Editing a helical minibinder against a PocR domain

A histidine, the only one in the target sequence, sat in a loop among the largely hydrophobic residues of this site. The target was a PocR domain-containing protein from a Bacillota bacterium, and the binder had 93 residues. All structures and binding outcomes here came from computation, and none was measured.

Target: MILSELNIVKMMEKVNRTFISVTGHSISFMDSEGRSVLPFNLNIFSEFCKYVINSEKGGPKCMECNKMIGSDSEDLSPRISQCYMGLTIITIPIVISGKCNYSITCGQMLMAGEEEEFFQELRFKASELDLDRKKLISFGRRVKVVAANFF

Starting binder: PKERLKEILKKKLGVPNADEFVDMLFDMNDKEERQAVIIFLKLLIFYLNAVLSEAENDDDDDDNEEIEEKLEEVIEELEEILEELEEEEKEDQ

Predicted structure:
């Protein structure tokens, strides 16, 4: 690890902690191949994402989605996308030190206006991934919902 | 910009311990500090715009209009800070 990369990691740790304090959501820091480079316990996957990622069929789907999200660096504009399971991911491509393209992602989160469709699709997703339907829905209810609760 | 950000987070977004987290974000050398704040602001502004978009699509709740107005004001204030920092970044190049 070169010194400039260590400084980038320290910088992103502070950004993540501040963002969590403001929004309750954590960020991921990805390299140009879509691999997470966040070295801290502060990138906390929800129980929902852990359940899907650690499953035999869900893990490959999530990994492929992360590669596509992290590798789309030609457009430096921020973007909103949805992962395989229908959760929202905000992506901000960045260039740090002029040498590497990185992406900052915020999510996997559930937008308030998308809750009904998300839960309707979980029944089909559970069958597709050979997951326990009740368990998947239960974990889905624990996903943080993005809402205007600041005021 | 440090004190303005603290005021926005504390008084308009209701963030507990905003001073501590902003102090942490500004506890770097000048170059890395400005880059960290720029990244944080871009992320927060985009996140708040996503929240605003969801609130605007829900026409069934009159409380959303007041929330939308407050959110728009916060976004504008954050964008002003971001613009100032980005101009400073260009001048240092």
């Amino acid at each position: 690890m070169i010194l400039s990369e260590l400084n980038i990691v320290k910088m992103m740790e502070k950004v993540n902690r501040t963002f969590i304090s403001v929004t309750g959501h954590s960020i991921s820091f990805m390299d140009s191949e879509g691999r997470s480079v966040l070295p801290f316990n502060l990138n906390i996957f929800s129980e929902f994402c852990k359940y899907v990622i650690n499953s035999e069929k869900g893990g490959p789907k999530c990994m492929e989605c992360n590669k596509m999200i992290g590798s789309d660096s030609e457009d430096l504009s921020p973007r909103i996308s949805q992962c395989y399971m229908g959760l929202t991911i905000i992506t901000i491509p960045i260039v740090i030190s002029g040498k590497c393209n990185y992406s900052i992602t915020c999510g996997q989160m559930l937008m308030a206006g998308e809750e009904e469709e998300f839960f309707q699709e979980l029944r089909f997703k559970a069958s597709e991934l050979d997951l326990d339907r009740k368990k998947l829905i239960s974990f889905g209810r624990r996903v943080k919902v993005v809402a205007a609760n600041f005021f | 910009p440090k004190e303005r950000l603290k005021e926005i987070l504390k008084k308009k977004l209701g963030v507990p311990n905003a001073d501590e987290f902003v102090d942490m974000l500004f506890d770097m050398n000048d170059k890395e500090e400005r880059q960290a704040v720029i990244i944080f602001l871009k992320l927060l502004i985009f996140y708040l715009n996503a929240v605003l978009s969801e609130a605007e699509n829900d026409d069934d709740d009159d409380d959303n209009e007041e929330i939308e107005e407050k959110l728009e004001e916060v976004i504008e204030e954050l964008e002003e800070i971001l613009e100032e920092l980005e101009e400073e970044e260009k001048e240092d190049q």

Each mutant was compared with the working design, the best up to that point. Residues belong to the binder unless marked as the target's.

Mutant 1. Met24Tyr ranked about the same and was not kept. In helix 2, the ring lay against target Lys14 and Arg17, as methionine had, and a backbone hydrogen bond to that lysine appeared. Either side chain seemed able to cover the carbon stems of these charged residues.

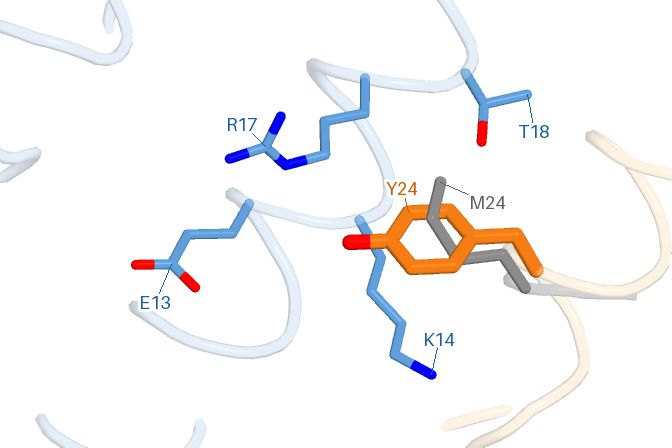
Met24Tyr near target Lys14 and Arg17, with old side chains gray, new ones orange and target residues blue. Here and below, any dashes link polar atoms that lie close in one sampled model; the text goes by what most predictions agree on, which may be fewer bonds.

Mutant 2. Val15Trp, Ala50Glu and Ile67Glu together ranked far worse, with no reliable model of the complex. Loop residue Val15 had touched target Val22, Ala50 had grazed target Ile80, Ile90 and Met111, and Ile67 had met target Phe151. Added bulk or charges beside nonpolar surface could have been responsible.

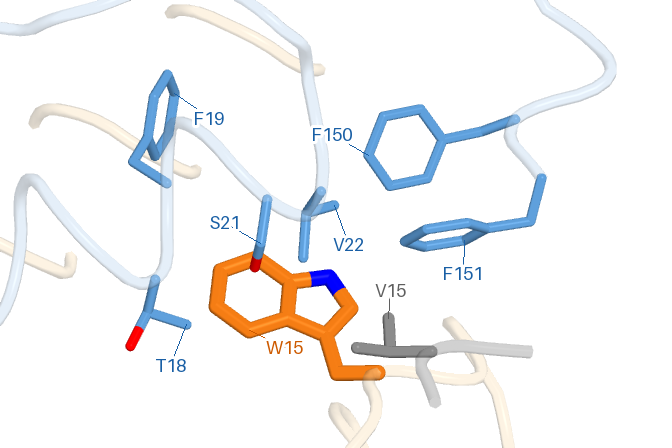
Val15Trp near target Ser21 and Val22.

Mutant 3. Leu43Lys ranked far worse, and its placement on the target was uncertain. Leu43, in helix 3, had nestled among target Phe19, Ile27, Ile92 and Ile104. Burying a charge in that hydrophobic pocket probably cost too much.

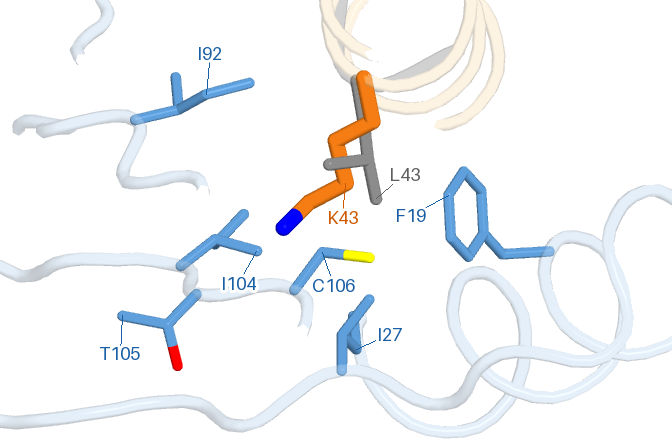
Leu43Lys overlaid on the earlier pose, near target Phe19, Ile27 and Ile92.

Mutant 4. Phe21Tyr left the ranking level and was set aside. This helix 2 ring still rested on target Arg17, Thr18 and Ser21, though a backbone hydrogen bond to the threonine disappeared. Such polar surroundings plausibly accommodated the hydroxyl.

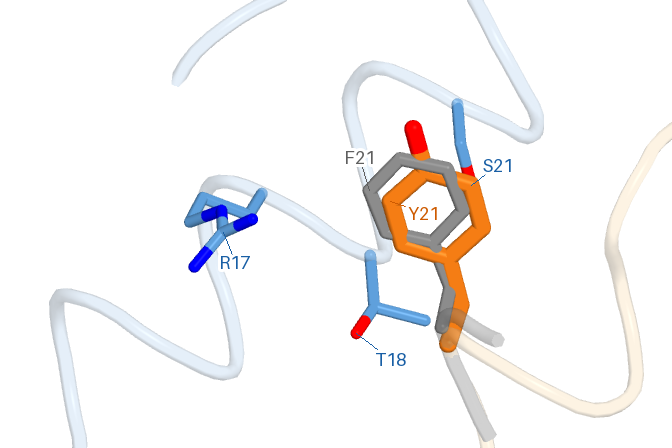
Phe21Tyr beside target Arg17, Thr18 and Ser21.

Mutant 5. Combining Phe40Met, Leu43Val and Phe46Lys in helix 3 made no real difference. Met40 retained target Thr18 but traded target Phe19 and Val22 for target Val15. Val43 stayed in the pocket, reaching target Cys106 instead of Ile104. Lys46 preserved phenylalanine's contacts with target Pro78, Arg79, Ile80 and Ile90, hinting that an aromatic ring was optional there.

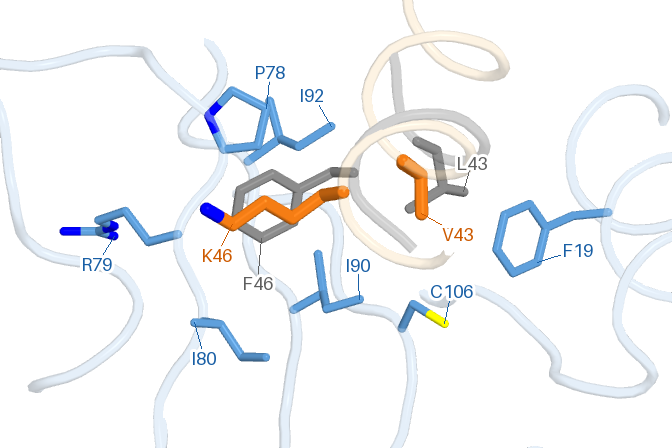
Leu43Val and Phe46Lys near target Phe19, Pro78, Ile80 and Ile92.

Mutant 6. With Glu32Pro, the ranking held steady. This helix 3 position gave up its hydrogen bond to target Asn7 and only brushed target Met11, while nearby Asp27 and Met28 lost contacts too. This edge of the interface apparently contributed little.

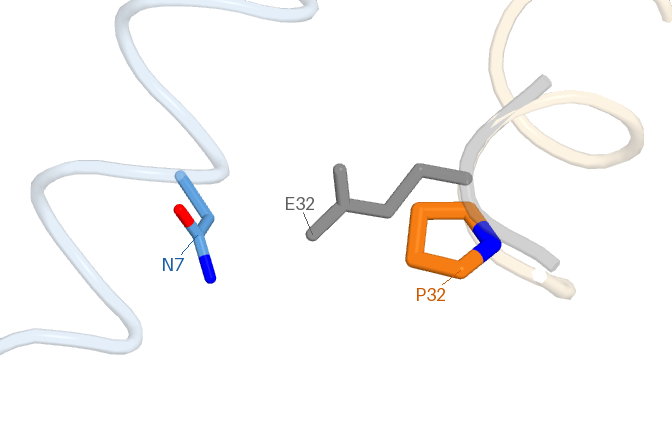
Glu32Pro near target Asn7.

Mutant 7. Phe21Tyr, Tyr47Met and Leu48Ser ranked worse as a set. In helix 3, Met47 lacked tyrosine's hydrogen bond to target His25 and its contacts with target Thr23 and Met109, though it gained target Ile90. Ser48 scarcely reached target Phe150, which leucine had covered, and Tyr21 retained only target Ser21. Since Phe21Tyr alone had been neutral, suspicion fell on the other two edits.

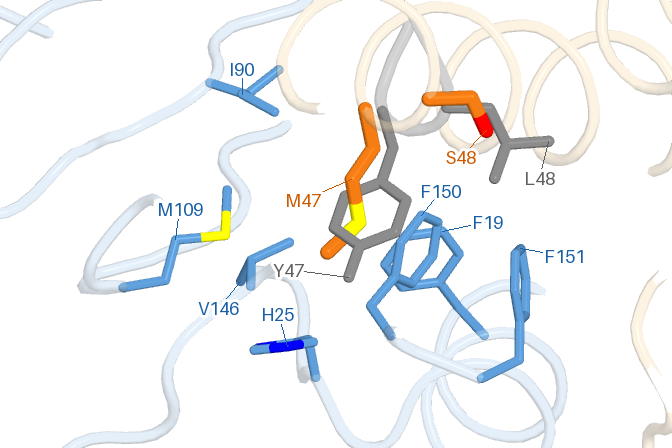
Tyr47Met and Leu48Ser near target His25, Met109 and Phe150.

Mutant 8. Glu54Val ranked better and became the working design. Glutamate, late in helix 3, had touched target Met111 and hydrogen-bonded to the backbone of target Gly113. Valine gave up that bond, kept the methionine contact and added target Ala147. A compact nonpolar group likely suited these neighbors better than a carboxylate, which is costly to strip of water.

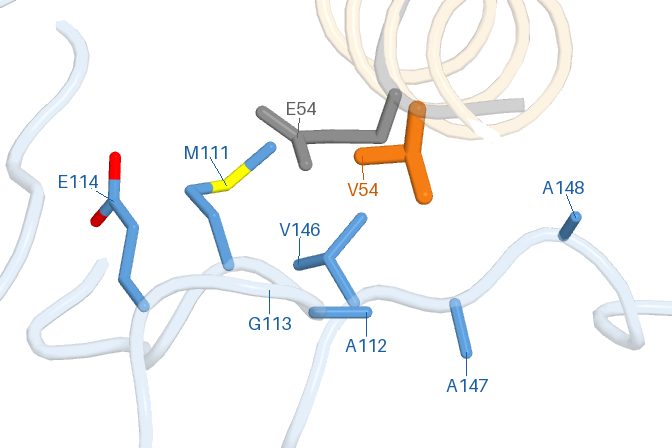
Glu54Val near target Met111, Gly113 and Ala147.

Mutant 9. Lys70Arg ranked no better or worse and was dropped. In helix 4, arginine leaned on target Phe151, which lysine by then only skimmed. Arginine can stack on aromatic rings, but the closer contact brought no predicted benefit.

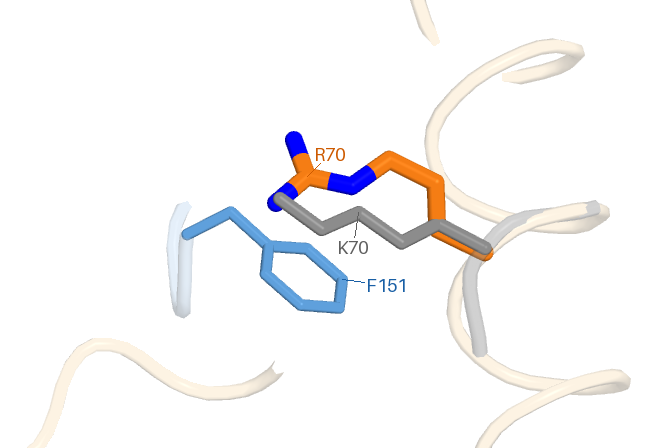
Lys70Arg beside target Phe151.

Mutant 10. Asp27Ser tied with the working design. Aspartate's backbone had hydrogen-bonded to target Lys14, and serine also bonded to that lysine. The negative charge in this loop therefore looked dispensable.

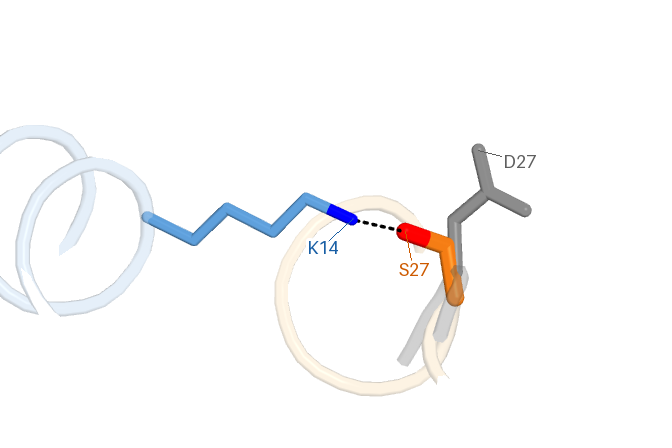
Asp27Ser beside target Lys14.

Mutant 11. Leu25Met, Leu43Arg and Leu48Ile ranked far worse, yielding no trustworthy binding pose. Leu25 had contacted target Val15, and Leu48 had grazed target Phe150. Both replacements there were conservative, so arginine in the hydrophobic pocket was the likeliest cause, echoing Leu43Lys, though it was not tested alone.

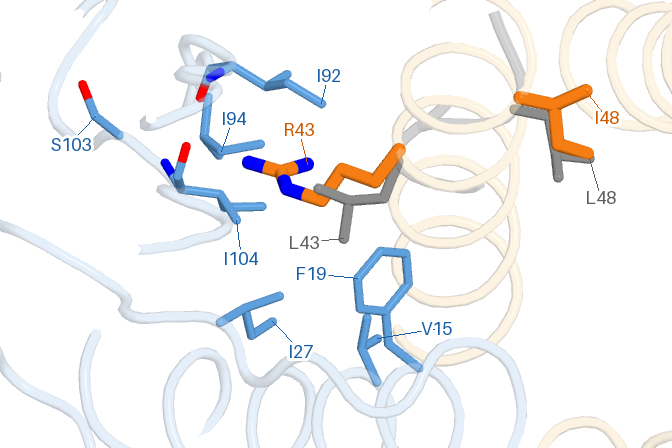
Leu43Arg and Leu48Ile overlaid on the earlier pose, near target Phe19, Ile27 and Ile92.

Mutant 12. Leu43Glu ranked worse. Glutamate remained against target Phe19, Ile27 and Ile92 but lost target Ile104. The setback was smaller than with lysine, yet the pocket appeared to disfavor either charge.

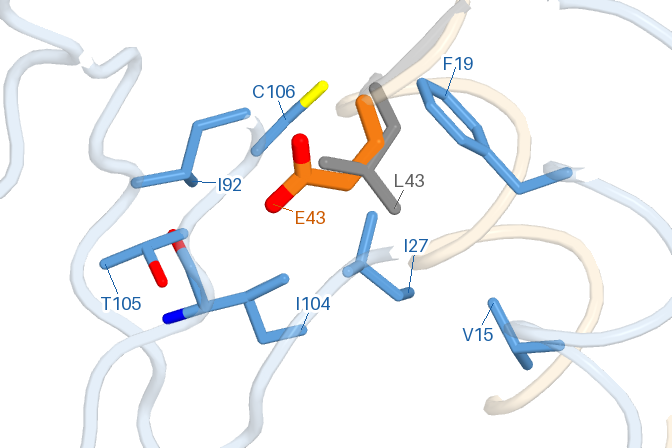
Leu43Glu among target Phe19, Ile27, Ile92 and Ile104.

Mutant 13. Ala36Leu came out about even and was not adopted. Alanine in helix 3 had touched target Met11, and leucine also reached target Lys14 and Val15. Meanwhile Leu25 and Ile39 lost contacts with target Val15 and Met12, respectively, perhaps offsetting the gain.

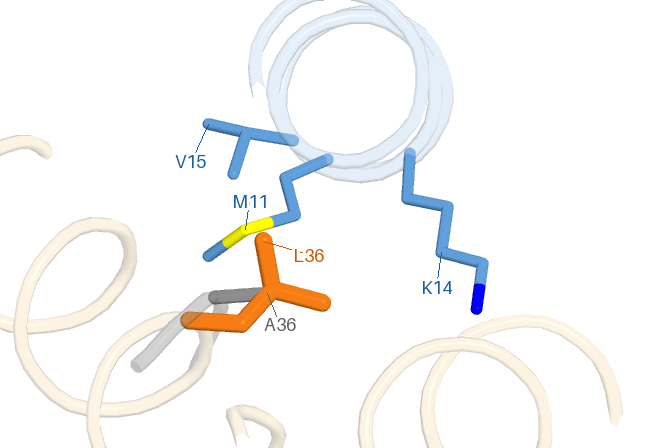
Ala36Leu near target Met11, Lys14 and Val15.

Mutant 14. The combination of Met24Arg, Ala36Ser and Val51Pro ranked far worse. Arg24 lost target Arg17 and barely met target Lys14, possibly through charge repulsion. Ser36 made only glancing contact with target Met11. Pro51 touched the target lightly, as valine had, but may have distorted helix 3. No single edit could be blamed.

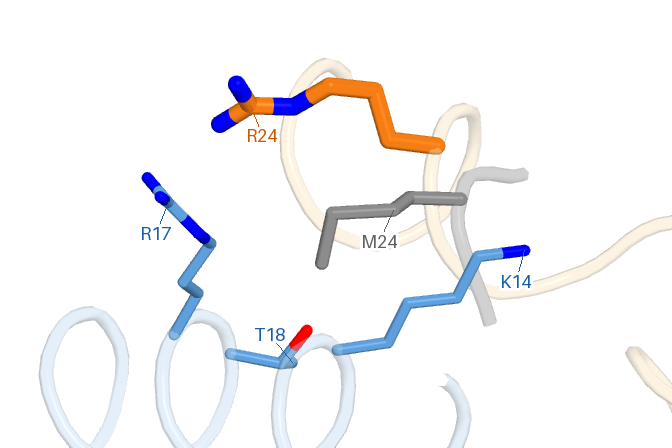
Met24Arg near target Lys14 and Arg17.

Mutant 15. Val15Thr did not shift the ranking. Threonine, similar in shape to valine, kept this loop against target Val22 and added target Ser21. The spot seemed to tolerate a small polar group.

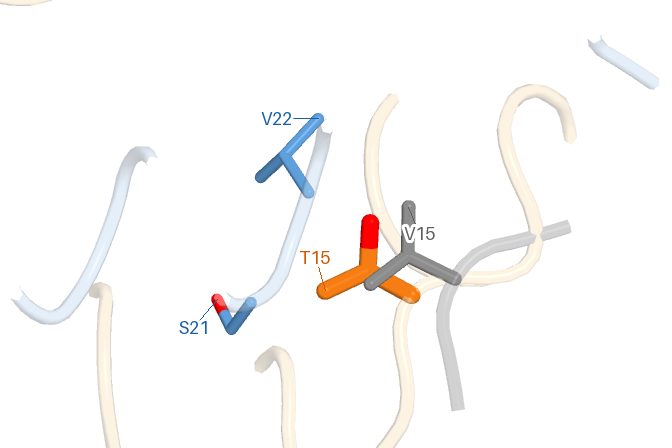
Val15Thr beside target Ser21 and Val22.

Mutant 16. Phe21Tyr, Ala36Gln and Phe46Ser ranked better, and all joined Val54 in the working design. Tyr21 still met target Arg17, Thr18 and Ser21, and Gln36 still met target Met11. Ser46 retained target Ile90 while releasing target Pro78, Arg79 and Ile80, and Leu48 regained target Phe150. These contacts did not clearly explain the improvement, and no edit could take sole credit.

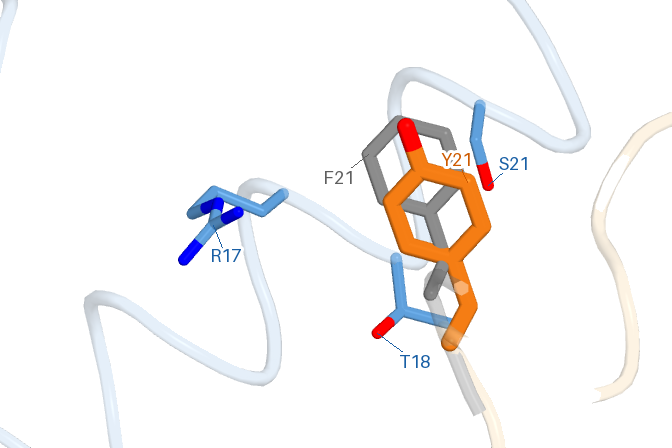
Phe21Tyr beside target Arg17, Thr18 and Ser21.

Mutant 17. Lys12Glu, Glu32Pro and Val54Leu ranked far worse. Position 12, in helix 1, only grazed target Phe151 before and after. Pro32 again lost the bond to target Asn7, which had been harmless earlier. Leu54 kept valine's contacts with target Met111, Ala147 and Ala148 and added target Val146. The contacts left so large a drop unexplained.

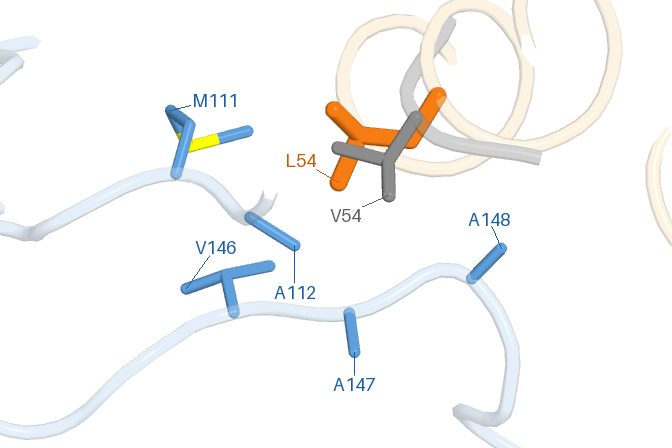
Val54Leu near target Met111, Val146, Ala147 and Ala148.

Mutant 18. Tyr21Pro, Phe40Asp and Leu44Glu ranked far worse, and the binder could not be placed with confidence. Phe40 had covered target Thr18, Phe19 and Val22, with Leu44 also on that valine. Carboxylates probably suited this mostly nonpolar face poorly, while proline removed the ring from target Arg17 and may have disrupted helix 2.

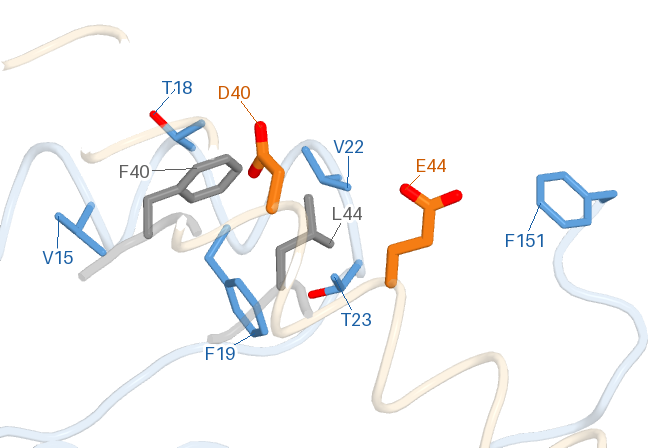
Phe40Asp and Leu44Glu overlaid on the earlier pose, near target Thr18, Phe19 and Val22.

The best design overall was mutant 16, carrying Phe21Tyr, Ala36Gln, Phe46Ser and Glu54Val. It ranked far better than the start, with a confidently predicted interface.

Final binder: PKERLKEILKKKLGVPNADEYVDMLFDMNDKEERQQVIIFLKLLISYLNAVLSVAENDDDDDDNEEIEEKLEEVIEELEEILEELEEEEKEDQ

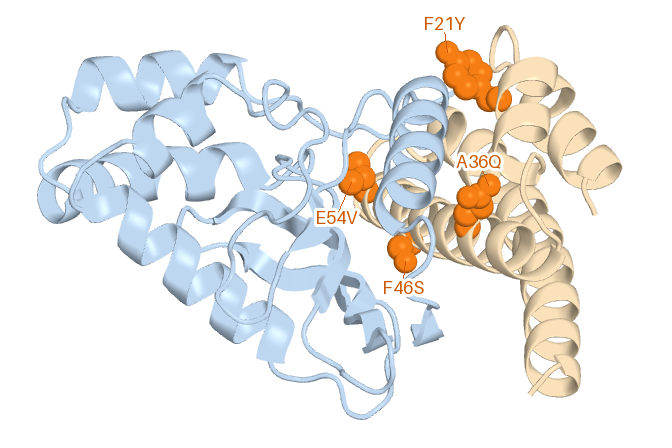
The final complex, with the target pale blue, the binder pale orange and side chains that differ from the start as orange spheres.

For this target, the predictions favored a hydrophobic helix 3 at the center of the interface. Position 43 called for an aliphatic side chain against target Phe19, Ile27 and Ile92: leucine, or valine in one combination. Phe40 and Leu44 covered target Val22, Tyr47 lay by target His25 and Met109, and Leu48 met target Phe150, although evidence for these came only from combined edits. The clearest single gain was compact, nonpolar valine at 54, beside target Met111 and Ala147.

Around that core, either phenylalanine or tyrosine served at 21, and positions 27, 32, 36, 46 and 70 accepted varied side chains. Extra contacts alone did not ensure a better rank. The predictions argued most directly against charge at 43. More tentatively, they disfavored acids at 40 and 44, arginine facing target Lys14 and Arg17, and proline at helical positions 21 and 51.